# Nanobody swaps against an SsgA family regulator

The target was the SsgA family sporulation/cell division regulator from a Nocardioidaceae bacterium.

Target sequence: MLARSSTVNAVVDFELFDDNGCASTVHAELRYDSADPYAVRGDFCLQGQVVRWVFARALLRTGLYEPVGEGDVRVHPWLDDDGKAVLVVDLCSPDGSATMQAPSSHLATFLRRTEALVPLGSESAHVQFDDVLRQLLQGDPT

Starting nanobody, numbered sequentially along the chain: QVQLVESGGGLVQPGRSLRLSCAASGYPVSFGITAWYRQAPGKQRELVASIFFSGTTKYADSVKGRFTISRDNGKNTVYLQMNSLKPEDTAVYYCNVRGRDYWGQGTQVTVSS

Modelled complex:
Amino acid sequence: MLARSSTVNAVVDFELFDDNGCASTVHAELRYDSADPYAVRGDFCLQGQVVRWVFARALLRTGLYEPVGEGDVRVHPWLDDDGKAVLVVDLCSPDGSATMQAPSSHLATFLRRTEALVPLGSESAHVQFDDVLRQLLQGDPT
Amino acid sequence: QVQLVESGGGLVQPGRSLRLSCAASGYPVSFGITAWYRQAPGKQRELVASIFFSGTTKYADSVKGRFTISRDNGKNTVYLQMNSLKPEDTAVYYCNVRGRDYWGQGTQVTVSS
């Protein structure tokens, strides 16, 4: 078995809520790269554009169980009207704020695949120096 | 379990003020978007004011400059300060978390001379 830098990808549909409380579907591609082991990248297709957001992997995992987050990203578990578990994601930027949700099972499955690749608590063994320096200068939670 | 309980409504004369409260339990008001809605007799429910997790606020044009939404995270409560009330503000007022089909009894506000 050859050692490799590996990625995990999943397409997850989010519901985005507008100012009136109406939901629209946002197709998102979630990506995890073992070379950047603390982060999950989300590419959200909005109005014909791709908006990228980077989440701490640990934030998403914790958010499945309890409200968590700081600053620009907050997550919490919820039950939808059918009693199914969803993860609610609150995002803030200088241009505005958004609230989205996705099925918790889809996020949990994605996270389990990332954790099989790089277990929680062992991320430092996969970190490259340039990535650590970049994160320190950007202030991302890790 | 999430509960949102509205209070503070009443009968007031035009030009007076009221402060509505939305006490939440089972949900931190510092997350998501919490909003006040109102429904007058024979009309559809309409958005009045919202407060985002970031603290950003938005208002319907009809209340802008007169109403102020705020929150107290320690009390897990969202408020609507309604100043310069007009007869047109007469309605049942509801609070809700945006994107949820979860409505309580509301609180009646009546503005009458």

All structures and binding effects described here were computed, and none was measured.

## F52L and G99I

Swapping F52L in the binder's CDR2 and G99I in its CDR3 ranked worse than the starting design, which remained the parent sequence. Neither design could be placed reliably on the target, so contacts did not explain the difference.

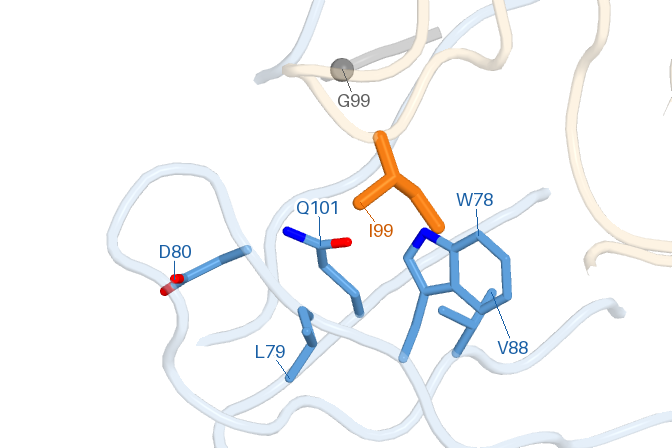
G99I near target W78, L79, D80, V88 and Q101, with the old binder overlaid on the new pose (old side chain gray, new one orange, target residues blue). Here and below, any dashes link polar atoms that lie close in one sampled model; a bond that most other predictions lack is treated as absent in the text.

## S30E and R100L

Computed binding went down with S30E in CDR1 and R100L in CDR3. The pair added a negative charge and removed a positive one, but the binder's placement stayed uncertain and the cause was unclear. The parent sequence was unchanged.

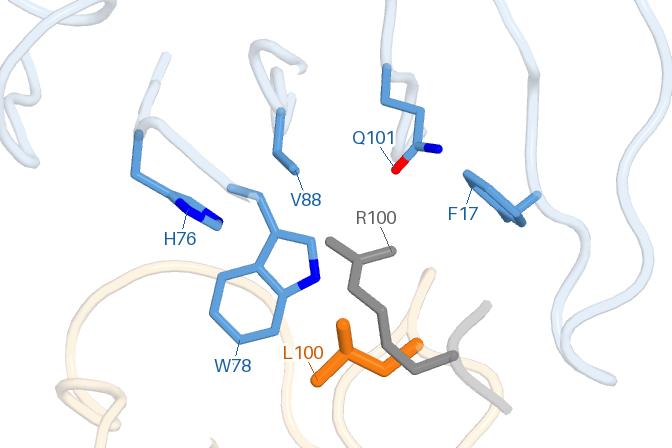
R100L beside target F17, H76, W78, V88 and Q101.

## F31W and R100L

Pairing F31W in CDR1 with R100L was predicted to be beneficial, and both swaps entered the parent sequence. The previously unsettled binder now took a defined position. Its W31 lay against target P67, H76 and W78 and made a backbone hydrogen bond to target R74, while its L100 also met target W78.

The larger indole plausibly suited this patch of ring-shaped side chains, although the step did not separate the two swaps.

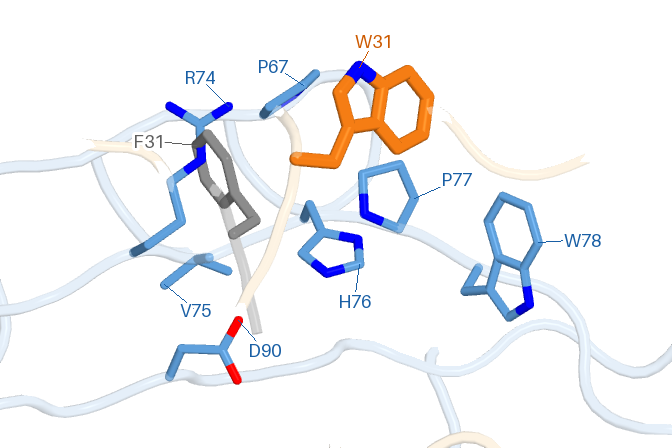
F31W with target P67, R74, H76 and W78 among the surrounding residues.

## Y27L

Y27L in CDR1 sent computed binding sharply down and was dropped. Binder Y27 had hydrogen-bonded to target H76 and rested against H76 and W78, whereas the variant gave no reliable complex. Leucine has neither a hydroxyl nor an aromatic ring, and either loss may have mattered.

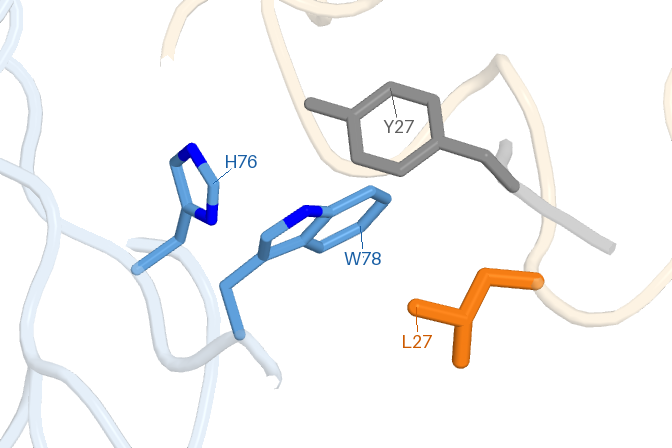
Y27L next to target H76 and W78.

## F53W

F53W in CDR2 ranked better and was carried forward with F31W and R100L. Binder F53 had contacted only target R74, but W53 spread across target D72, V73, R74, D90, L91 and C92. The gain belonged to this swap alone, probably because the broader ring system could cover two stretches of the target's strand surface at once.

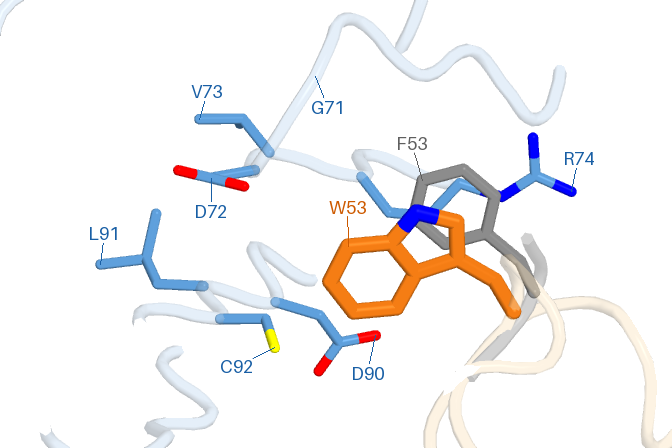
F53W facing target D72, V73, R74, D90, L91 and C92.

## R98G

The CDR3 swap R98G was predicted to be strongly deleterious and was not kept. Binder R98 had formed a salt bridge with target D19, hydrogen-bonded to S97 and lain against D19 and T99. Glycine removed both the charge and the reach needed for those contacts, which likely explained why the binder no longer had a defined position.

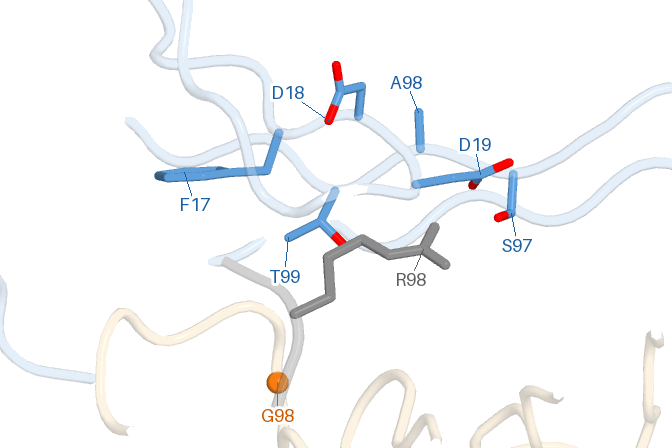
R98G near target D19, S97 and T99, with the variant overlaid on the earlier pose.

## I33H and L100F

With I33H in CDR1 and L100F in CDR3, the design ranked far worse, and the parent sequence stood. Binder I33 had touched target D90, and binder L100 had touched target W78. The variant had no dependable pose. Rigid rings may have fitted poorly in place of branched aliphatic chains, but neither swap was tested alone.

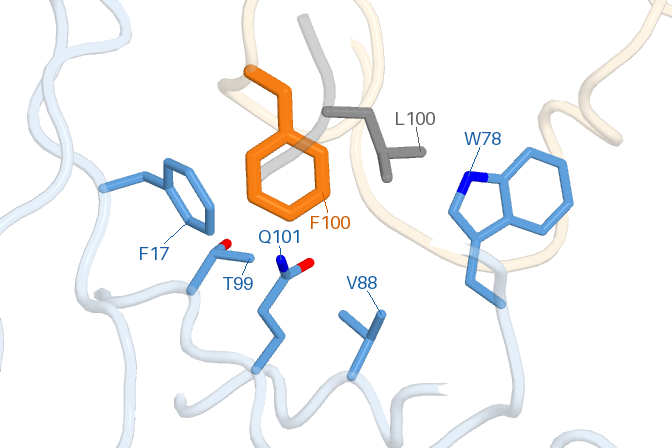
L100F among target F17, W78, V88, T99 and Q101.

## F52L and Y102W

Combining F52L in CDR2 with Y102W in CDR3 drove computed binding far down, so both were discarded. Binder F52 had sat against target C92 and S97, and binder Y102 had hydrogen-bonded to target W78. The modelled complex became uncertain, perhaps through loss of the phenyl surface, the tyrosine hydroxyl or both.

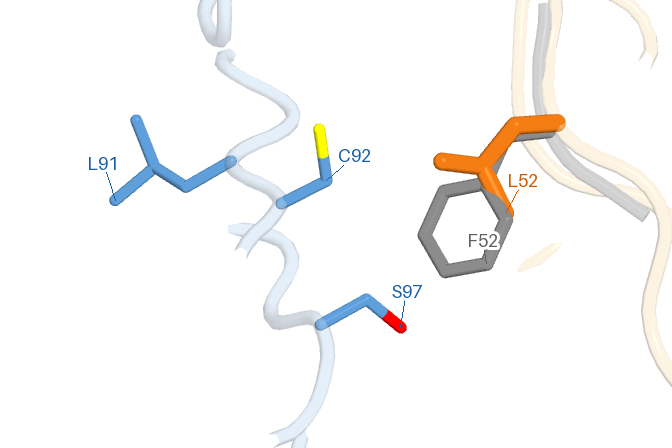
F52L beside target L91, C92 and S97.

## W53F and R98W

The reversion W53F, together with R98W, ranked far worse than the parent sequence and was set aside. It gave up the broad contact of binder W53 and the salt bridge to target D19, and no reliable pose remained. Because an earlier design with F53 had been well placed, the loss of placement pointed to R98W. A bulky neutral ring apparently could not stand in for arginine.

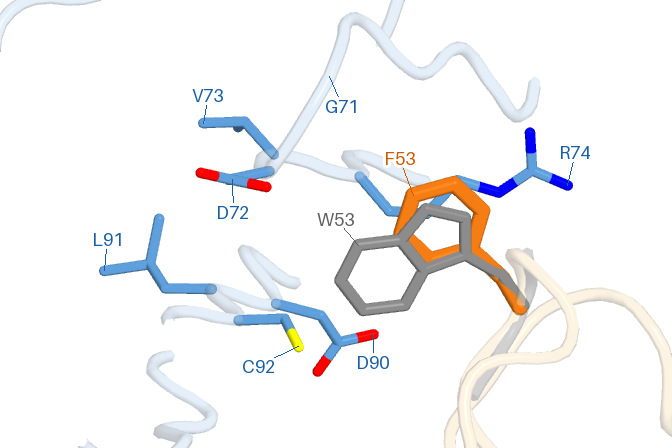
W53F near target D72, R74, D90 and C92, with the variant overlaid on the earlier pose.

## G26V and R98S

G26V in CDR1 and R98S in CDR3 were jointly predicted to be highly deleterious, and neither was retained. Binder G26 had only grazed target W78, while binder R98 had engaged target D19, S97 and T99. The variant could not be positioned with confidence. Losing arginine fitted the earlier results, though valine might also have strained CDR1.

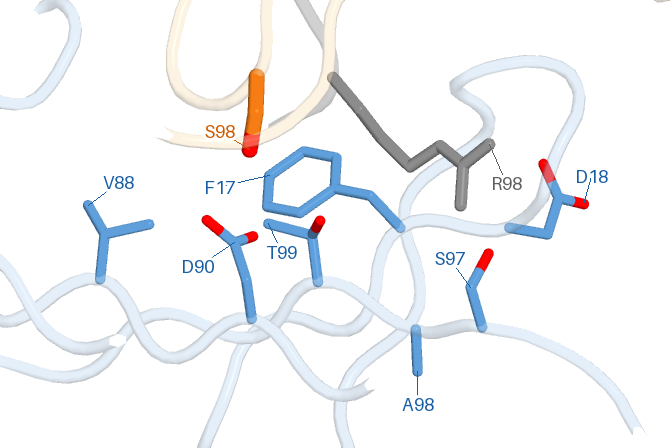
R98S near target F17, D18, S97 and T99, with the variant superposed on the earlier pose.

## W53F and R98G

Computed binding went steeply down when W53F accompanied R98G, leaving the parent sequence in place. The binder lost its indole over target D72 to R74 and D90 to C92, its charge opposite target D19, and its defined pose. R98G alone had already caused a large drop, so this step revealed little about W53F.

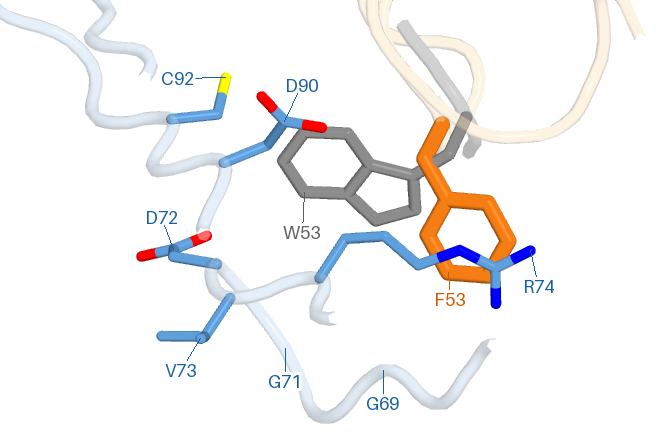
W53F beside target G71, D72, V73, R74, D90 and C92, with the variant superposed on the earlier pose.

## I33S and D101E

A design carrying I33S in CDR1 and D101E in CDR3 ranked much worse and was dropped. Binder I33 had contacted target D90, and binder D101 had lain near the like-charged target D81. The variant's placement was uncertain. Serine offered less packing surface and glutamate preserved the possible repulsion, but their separate effects were unknown.

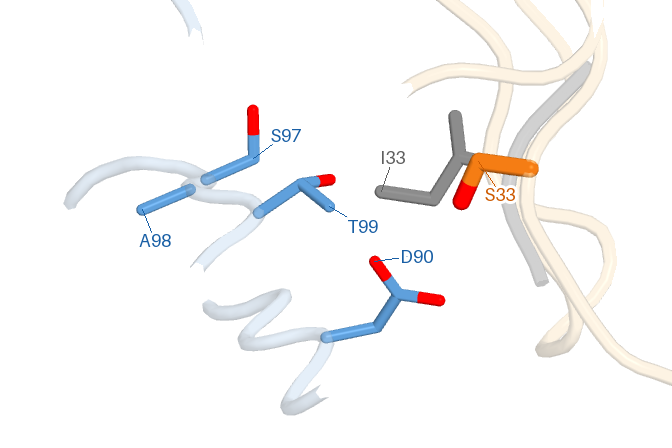
I33S with target D90, S97, A98 and T99.

## Y27W and I33V

Two CDR1 swaps, Y27W and I33V, were predicted to be strongly deleterious and were not adopted. Binder Y27 had hydrogen-bonded to target H76 and leaned on W78, with binder I33 against target D90. Although both swaps were chemically conservative, no trustworthy pose survived. The missing hydroxyl, the larger ring or the shorter valine could each have contributed.

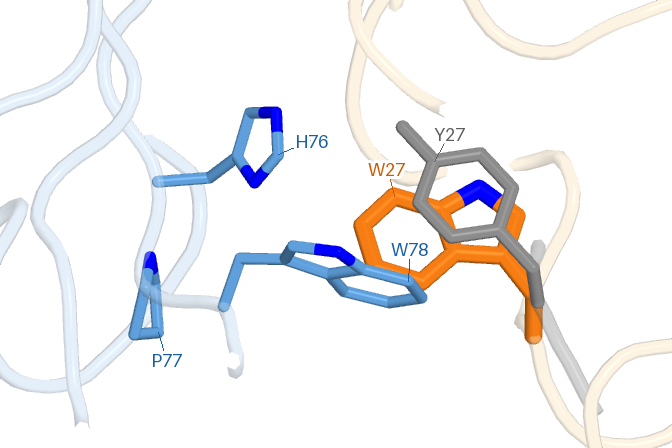
Y27W alongside target H76, P77 and W78.

## Y27I

With Y27I alone, computed binding went far down, and the parent sequence kept its tyrosine. Isoleucine could not supply the side-chain hydrogen bond to target H76 or an aromatic face for target W78, and the complex became ill-defined. Together with the leucine and tryptophan variants, this suggested a preference for tyrosine's particular shape and hydroxyl.

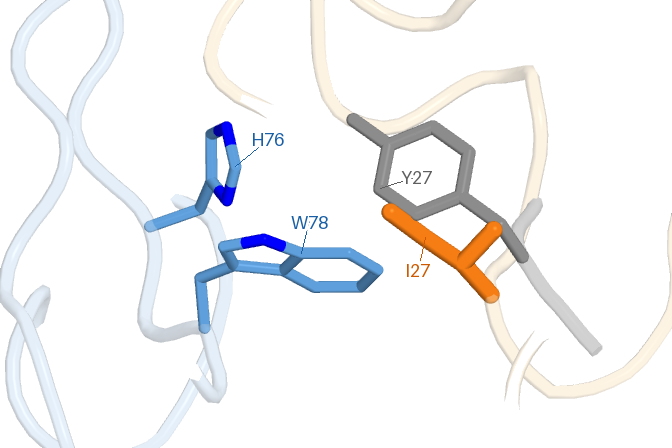
Y27I next to target H76 and W78.

## S30D and L100R

S30D in CDR1 and the reversion L100R in CDR3 ranked far better, and both joined the parent sequence. Binder S30 had only brushed target R74, whereas D30 made a backbone hydrogen bond to it. Binder R100 kept the contact that leucine had made with target W78 and added hydrogen bonds to target Q101 and the backbone of target L79. Binder R98 lost its packing against target D19 but retained the salt bridge.

Arginine plausibly suited this site because its long chain could lie on the indole while its tip reached polar partners. Aspartate may have complemented the positive charge of target R74, though no salt bridge was seen there. The gain could not be assigned to either swap alone.

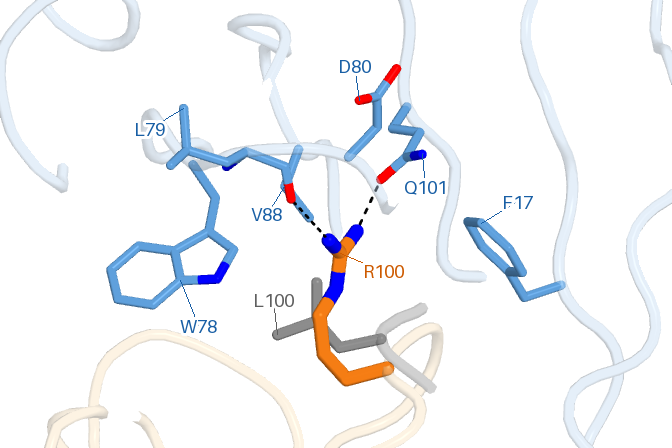
L100R among target F17, W78, L79, D80, V88 and Q101.

## S30D, F31W and F53W together

The best design overall ranked far better than the start and had a confidently predicted interface. It carried S30D, F31W and F53W, with the original arginine restored at position 100.

Best sequence: QVQLVESGGGLVQPGRSLRLSCAASGYPVDWGITAWYRQAPGKQRELVASIFWSGTTKYADSVKGRFTISRDNGKNTVYLQMNSLKPEDTAVYYCNVRGRDYWGQGTQVTVSS

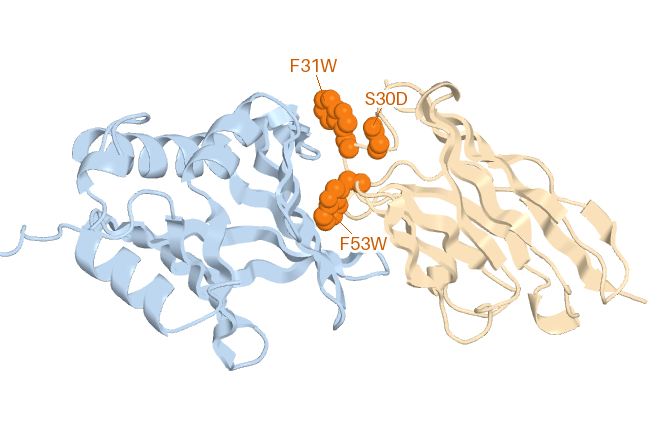
The whole complex, with the target pale blue, the binder pale orange and the side chains that differ from the start as orange spheres.

The predictions favored aromatic side chains over the target's strands: tryptophan at binder position 31 for target P67, H76 and W78, tryptophan at 53 for the surface around target R74 and D90, and tyrosine at 27 for target H76 and W78. They also favored long, positively charged side chains in CDR3, with R98 opposite target D19 and R100 reaching target L79 and Q101, the latter in combination with D30 near target R74.

Binder I33, F52 and Y102 supported this core, although they were changed only in paired swaps. Two untested binder residues also made contact: framework L47 lay against target D19, and K58 hydrogen-bonded to the backbone of target S93 and G96.

The predictions most clearly disfavored aliphatic replacements for binder Y27 and uncharged replacements for R98, whether small or bulky. Less directly, they argued against disturbing I33, F52 or Y102, even with chemically similar side chains.